# Reading the interface of a minibinder, mutation by mutation

The target was a bacterial adenosylcobinamide kinase.

Target sequence: MAVAKNQVTLVLGPANSGKSEWAEKLAKQSNHPVTYVATAIADPNDPGWQKKLQKHASRRPTSWQTQEIPTALAEFIAQGTAQDCLLIDSLGTWVANLLVETEAEWEVTLTHFLDTLQQTSSQVILVGEETGWGVIPAYKSGRVFRDRLGNLTRQIGENAAEVYLITGGYALPLKAIGYPL

Starting minibinder sequence: GKTYTFNRDELEVSENDDGGYEVDEDKLKKVLKKFGLPTKNIDVSVFNISSDGDTFLILVDFDEDSDTDVDFVAIHHDKETDTARLTYGVKEN

Every structure and outcome described here came from computational prediction, and none from measurement.

## Candidate 1: Asp43 to Asn

Binder Asp43, a strand residue resting against target Tyr139, became Asn. The variant was predicted to associate with the target more readily than the starting design, and it became the incumbent, the best design so far.

Asn43 kept the same contact, while the backbone of binder Ser50 gained a hydrogen bond to target Lys19. The local contacts did not explain why removing the charge helped.

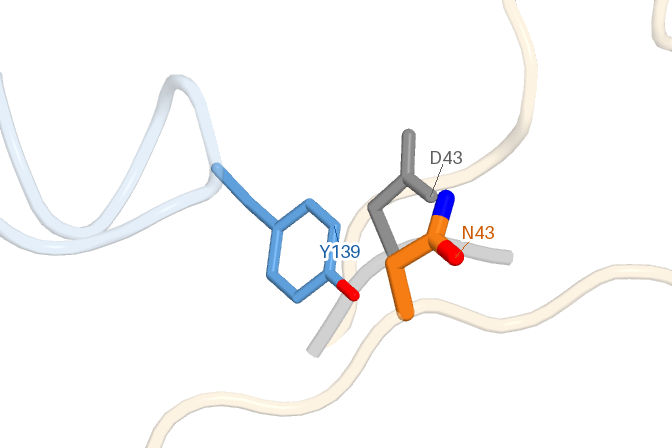
Asp43 to Asn beside target Tyr139, with the old side chain in gray, the new one in orange and the target in blue. Dashes in these pictures mark polar contacts in a single prediction; the text follows the consensus of the predictions, so the two can differ.

## Candidate 2: Asp61 to Ser, Glu80 to Leu

On a binder strand, Asp61 had touched target Tyr139 and hydrogen-bonded to Ser141, while loop residue Glu80 had bonded to target His56. Predicted affinity was maintained, and the incumbent stayed.

Ser61 only grazed the target, and Leu80 lay against target Lys52. New contacts elsewhere, including a salt bridge from binder Asp71 to target Lys140, may have offset the lost bonds.

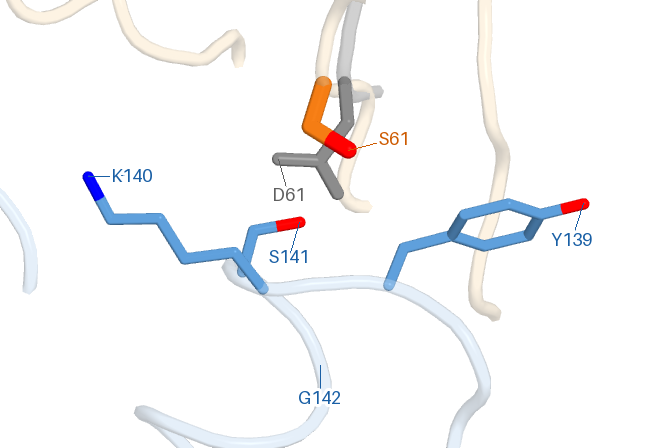
Asp61 to Ser, with target Tyr139, Lys140, Ser141 and Gly142.

## Candidate 3: Ile49 to Asn, Asp61 to Asn, Thr81 to Asp

In the binder's loops, Ile49 had leaned on target Thr93 and Phe145, and Thr81 on target Trp49. Asp61 had bonded to target Ser141. The expected effect of these mutations was weaker binding, so they were dropped.

Asn49 made only glancing contact, and Asn61 lost the bond to the Ser141 backbone. Asp81 bridged to target Lys52 but approached the like-charged target Asp46. Lost hydrophobic packing and repulsion could both have contributed.

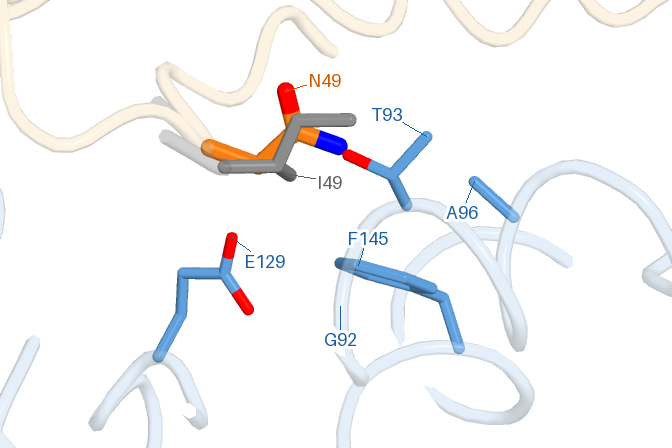
Ile49 to Asn, with target Gly92, Thr93, Ala96, Glu129 and Phe145.

## Candidate 4: Ile49 to Tyr, Ser51 to Ile

Binder Ile49 had contacted target Thr93 and Phe145, and its loop neighbor Ser51 had met target Lys19 and Asp89. With both mutations in place, modeled binding stayed level, and neither was kept.

Tyr49 spread across target Gly92, Thr93, Ala96 and Glu129. Ile51 touched target Ser20 and formed a backbone hydrogen bond with Asn16. The loop apparently traded its contacts for others of similar worth.

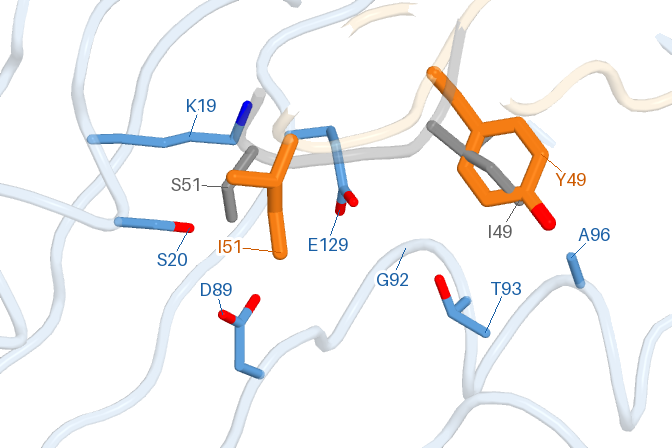
Ile49 to Tyr and Ser51 to Ile, with target residues including Lys19, Ser20, Asp89 and Thr93.

## Candidate 5: Asn43 to Asp, Phe47 to Leu

Along one binder strand, Asn43 had touched target Tyr139, and Phe47 had nestled against target Pro137, Gly142 and Phe145. In this variant the binder's predicted hold was weaker, and the incumbent stood.

Asp43 still met Tyr139, but Leu47 reached only Phe145. Leucine probably covered less of this patch than the aromatic ring, although reversing the first mutation may also have mattered.

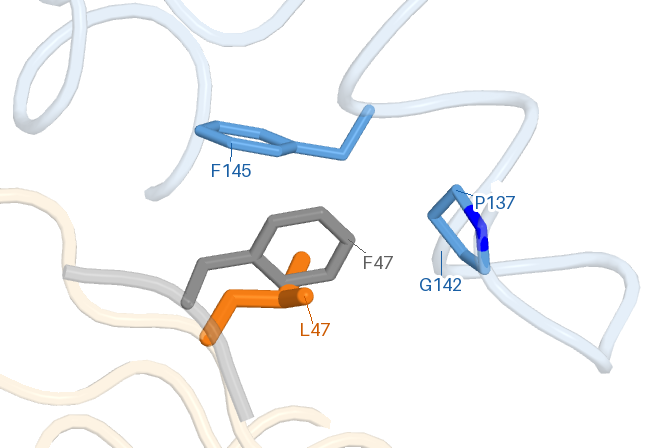
Phe47 to Leu, with target Pro137, Gly142 and Phe145.

## Candidate 6: Asp52 to Ala

Binder loop residue Asp52 had only brushed target Asn16 and Arg59. The Ala variant was expected to bind about as well as the incumbent and was not adopted.

Ala52 remained at the fringe of Asn16, while binder Ser51 exchanged its bond to target Asp89 for a backbone bond to Asn16. The carboxylate seemed to contribute little in this setting.

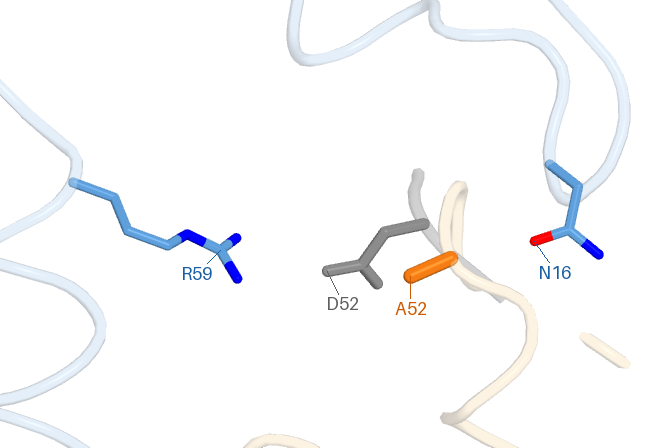
Asp52 to Ala, with target Asn16 and Arg59.

## Candidate 7: Asp71 to Asn, Asp82 to Val

Binder Asp71, on a strand, had grazed target Lys140, and loop residue Asp82 had formed a salt bridge with target Lys52. The variant was predicted to associate less readily than the incumbent and was discarded.

Neither new residue made a stable contact, and the binder shifted on the target. Removing negative charges near target lysines plausibly cost attraction, though the mutations were not tested separately.

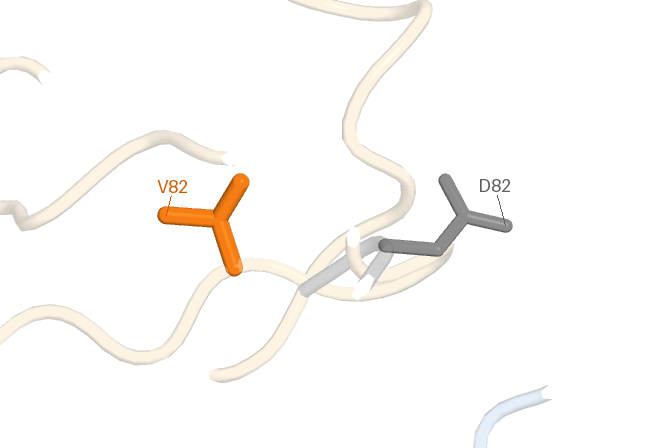
Asp82 to Val, with the old binder overlaid on the new pose and no target residue close enough to draw.

## Candidate 8: Phe47 to Ser, Asp52 to Pro, Glu80 to Asp

Binder Phe47 had covered target Pro137, Gly142 and Phe145. Asp52 had made only slight contact, and Glu80 had hydrogen-bonded to target His56. Computed affinity worsened, leaving the incumbent in place.

The pose moved, and Ser47 had no lasting contact. Pro52 met target His56, and Asp80 met target Lys52. Loss of the aromatic ring was a plausible cause, but it was not isolated here.

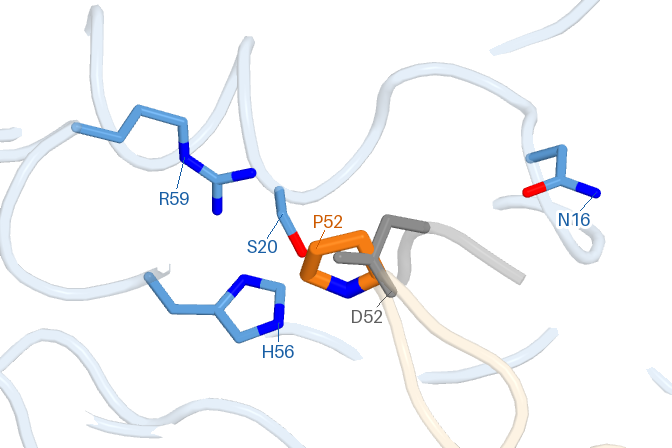
Asp52 to Pro, with target Asn16, Ser20, His56 and Arg59.

## Candidate 9: Asp52 to Ser

Binder Asp52, at the edge of target Asn16 and Arg59, became a small, neutral serine. The expected effect was neither stronger nor weaker binding, and the incumbent remained.

Ser52 skimmed Asn16, and binder Ser50 lost its backbone bond to target Lys19. Neither that bond nor the charge appeared essential.

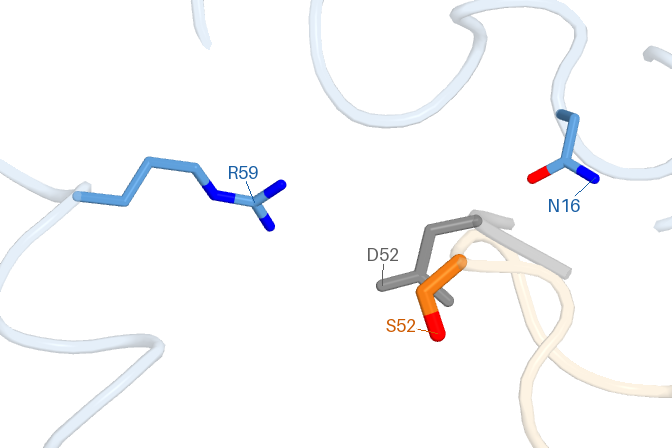
Asp52 to Ser, with target Asn16 and Arg59.

## Candidate 10: Ser45 to Leu, Asp78 to Trp, Thr81 to Glu

Binder strand residues Ser45 and Asp78 had lightly touched target Tyr139 and Ala40, respectively, and Thr81 had rested on target Trp49. With these mutations in place, predicted binding fell, and none was retained.

Leu45 reached target Pro137, but binder Phe47 lost it, and the bulky Trp78 found little contact. Glu81 and binder Asp82 both lay near target Asp46, suggesting repulsion as one cost.

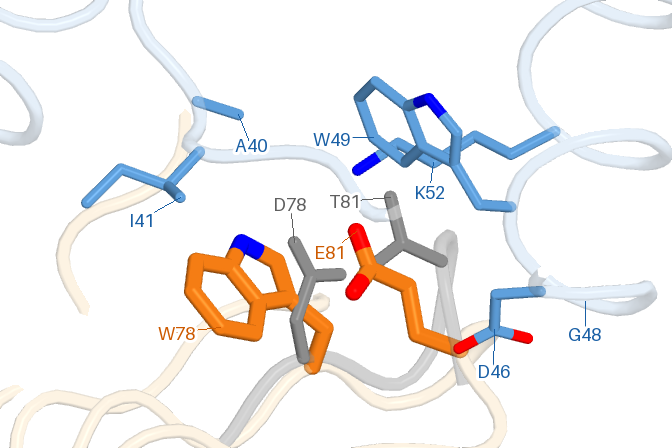
Thr81 to Glu and Asp78 to Trp near target Ala40, Asp46, Trp49 and Lys52, with the old binder overlaid on the new pose.

## Candidate 11: Asp61 to Ala, Phe72 to Leu, Arg85 to Gly

Across the binder's strands, Asp61 had bonded to target Ser141, Phe72 had pressed against target Leu99, Val100 and Ser141, and Arg85 had touched target Ile41. The variant's predicted hold was far weaker, and it was rejected.

No reliable bound arrangement emerged, so new contacts could not be read. Shortening all these side chains may have removed too much packing and hydrogen bonding, and glycine may have loosened its strand.

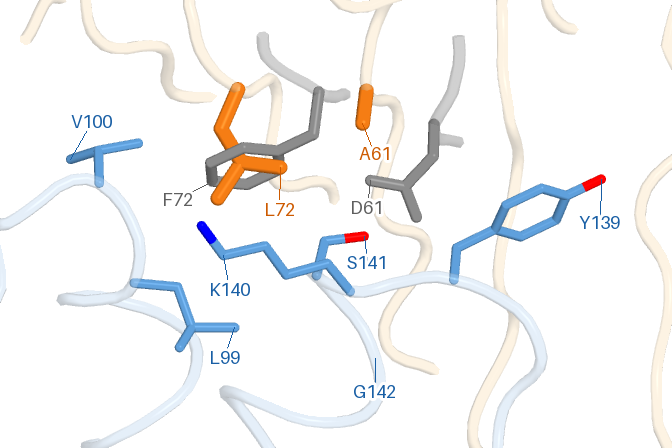
Phe72 to Leu and Asp61 to Ala, with target residues including Leu99, Val100, Tyr139 and Ser141.

## Candidate 12: Phe47 to Val

Binder Phe47, the partner of target Pro137, Gly142 and Phe145, was mutated alone. The Val variant was expected to bind less avidly than the incumbent and was set aside.

Val47 retained only Phe145, and binder Ile49 slipped off target Thr93. As with leucine, hydrophobicity seemed insufficient without the ring's reach.

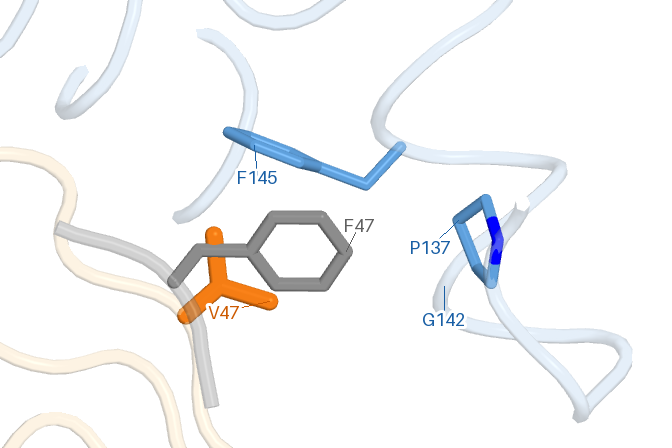
Phe47 to Val, with target Pro137, Gly142 and Phe145.

## Candidate 13: Asp52 to Thr, Leu57 to Met

Binder Asp52 had skirted target Asn16 and Arg59, while strand residue Leu57 had sat against target Ala96 and Phe145. The variant was predicted to associate less readily, so the incumbent stayed.

Thr52 hardly engaged the target. Met57 kept leucine's partners and added target Leu99, but binder Asn48 lost target Ala15. Since Ala and Ser were tolerated at position 52, a poorer fit of the flexible methionine was the likelier, though unproven, cause.

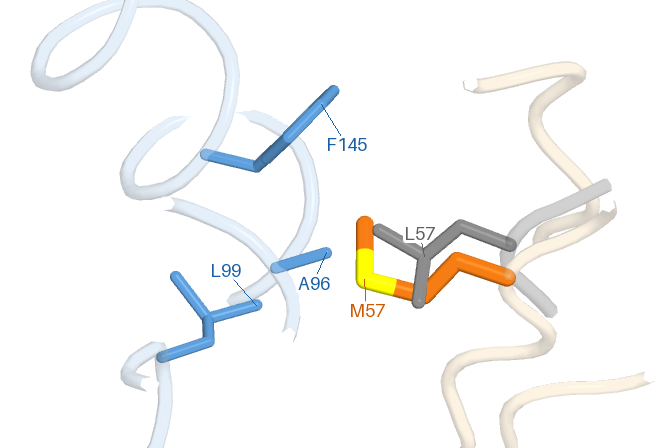
Leu57 to Met, with target Ala96, Leu99 and Phe145.

## Candidate 14: Leu57 to Tyr, Asp61 to Ser

Binder Leu57 had contacted target Ala96 and Phe145, and Asp61 had engaged target Tyr139 and Ser141. Predicted affinity worsened sharply, and both mutations were dropped.

The binder could not be placed with confidence. Because Ser61 had been tolerated in candidate 2, crowding by the larger, more polar tyrosine was a reasonable suspicion, although the combination might have been responsible.

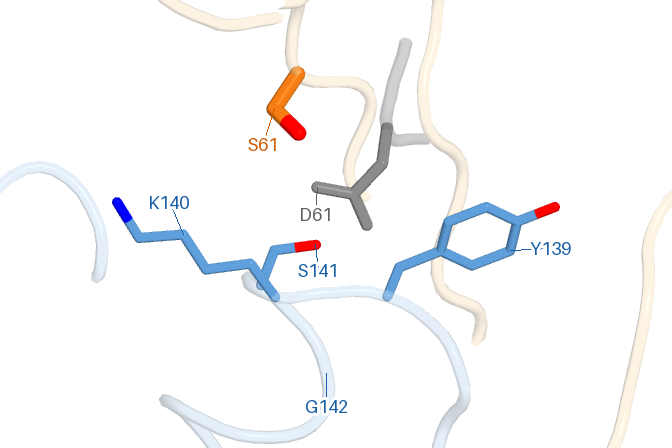
Asp61 to Ser, with target Tyr139, Lys140, Ser141 and Gly142.

## Candidate 15: Leu59 to His, His76 to Ile

On the binder's strands, Leu59 had touched target Leu99 and Ser141, while His76 had touched target Ala96 and hydrogen-bonded to Asn97. Binding was expected to get neither stronger nor weaker, and the incumbent was kept.

In a shifted pose, His59 met target Gly142 and Phe145 and bonded to the backbone of Val144 and Phe145. Ile76 retained Ala96. The new polar contacts may have balanced those lost.

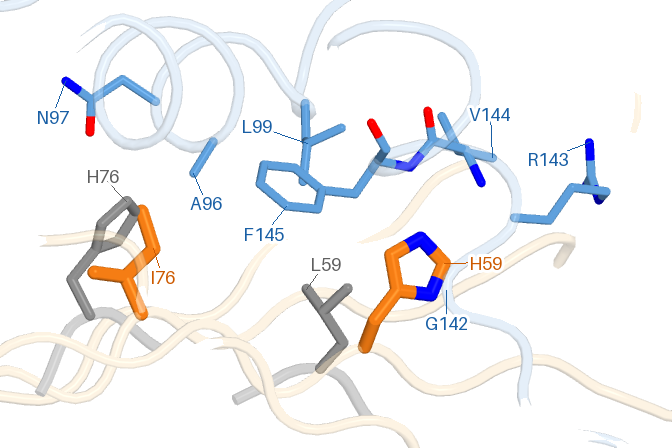
Leu59 to His and His76 to Ile, with target residues including Ala96, Asn97, Leu99, Val144 and Phe145.

## Candidate 16: Ser45 to Asp, Ser50 to Arg, Gly89 to Arg

Binder strand residues Ser45 and Gly89 had scarcely reached target Tyr139 and Val100, respectively. Loop residue Ser50 had bonded through its backbone to target Lys19. With these mutations in place, predicted binding rose, making this the new incumbent.

Asp45 lay against target Pro137 and Tyr139 and hydrogen-bonded to the backbone of Ala138 and Tyr139. Arg50 bonded to target Tyr36 and formed a salt bridge with Asp89. Arg89 rested on target Val100 and bonded to the Glu101 backbone, despite nearby target Arg148. Longer, charged side chains apparently reached unused partners, but no single mutation could be credited.

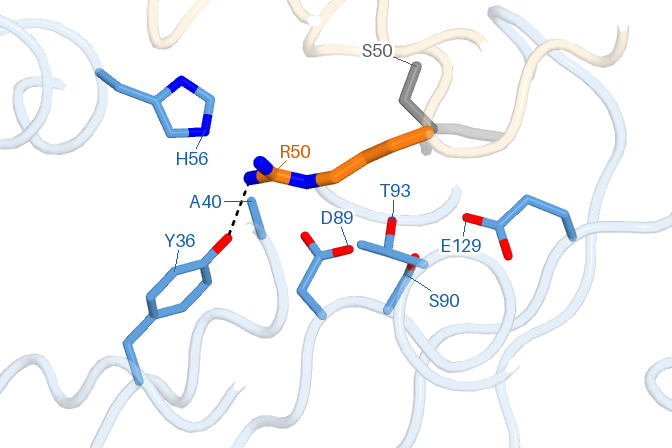
Ser50 to Arg, with target residues including Tyr36, Asp89 and Glu129.

## Candidate 17: Asn43 to Asp, Tyr88 to Glu

Binder Asn43 had leaned on target Tyr139, and strand residue Tyr88 had grazed target Val100. The variant's predicted hold was stronger, and it replaced the incumbent.

Both positions kept their contacts. Elsewhere, binder Asp52 and Thr55 gained a salt bridge and a hydrogen bond, respectively, to target Lys52. The mutated sites offered no clear explanation. Since Asn43 had been favored in candidate 1, either Glu88 outweighed the reversal or the preference depended on the surrounding sequence.

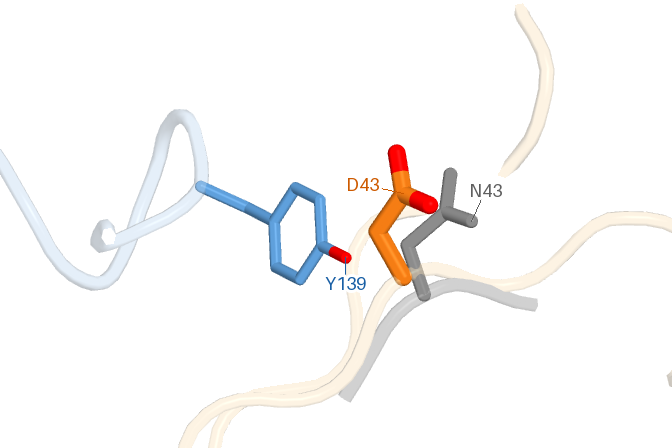
Asn43 to Asp beside target Tyr139.

## Candidate 18: Glu80 to Trp, Asp82 to His

In this incumbent, binder Glu80 had touched target Lys52 and bridged to Lys55. Asp82 had bonded to target Gly48 and, through its backbone, to the like-charged target Asp46. The variant was expected to bind about as well as the incumbent and was not carried forward.

Trp80 lay along both lysines, and His82 kept the backbone bond to Asp46 while touching target Pro47. Relief of repulsion may have offset the lost salt bridge.

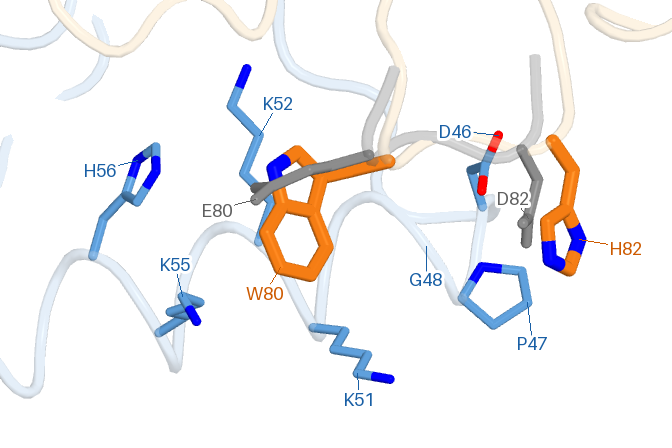
Asp82 to His and Glu80 to Trp, with target residues including Asp46, Pro47, Lys52 and Lys55.

## The best design

Candidate 17 ranked best overall, with a confidently modeled interface and far better predicted binding than the start. Its net mutations were Ser45 to Asp, Ser50 to Arg, Tyr88 to Glu and Gly89 to Arg.

Final sequence: GKTYTFNRDELEVSENDDGGYEVDEDKLKKVLKKFGLPTKNIDVDVFNIRSDGDTFLILVDFDEDSDTDVDFVAIHHDKETDTARLTERVKEN

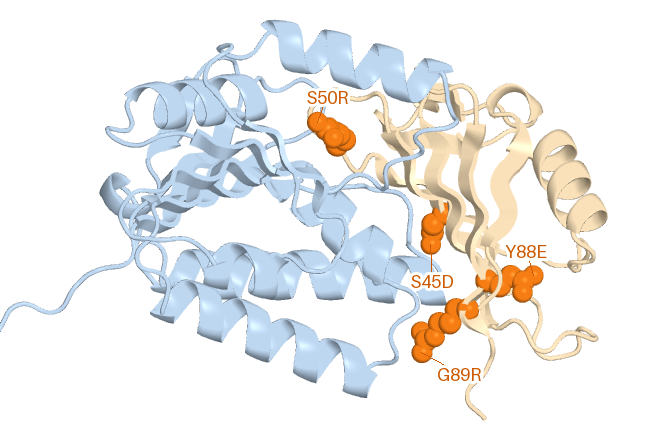
The final complex, with the target in pale blue, the binder in pale orange and the side chains that differ from the start as orange spheres.

## What this target wants from a binder

The predictions favored a hydrophobic center around target Phe145, Ala96 and Leu99, covered by binder Phe47, Ile49, Leu57, Leu59 and Phe72. The evidence for an aromatic ring at position 47 was the most direct. Combined mutations suggested keeping leucine at 57 and a sizable, largely nonpolar residue at 49, whereas 59 could accommodate histidine.

Around that center, the favored design used polar side chains. Binder Asp45 and Asp61 bonded to the target backbone between Tyr139 and Ser141, while Arg50 and Arg89 reached target Tyr36 and Val100. Acidic binder residues faced target Lys52, Lys55 and Lys140, although those at binder positions 52 and 80 could be replaced without a predicted loss.

The predictions argued against shrinking Phe47 and, less directly, against enlarging Leu57, trimming several contacting strand residues together, or placing an acid at binder position 81 near target Asp46.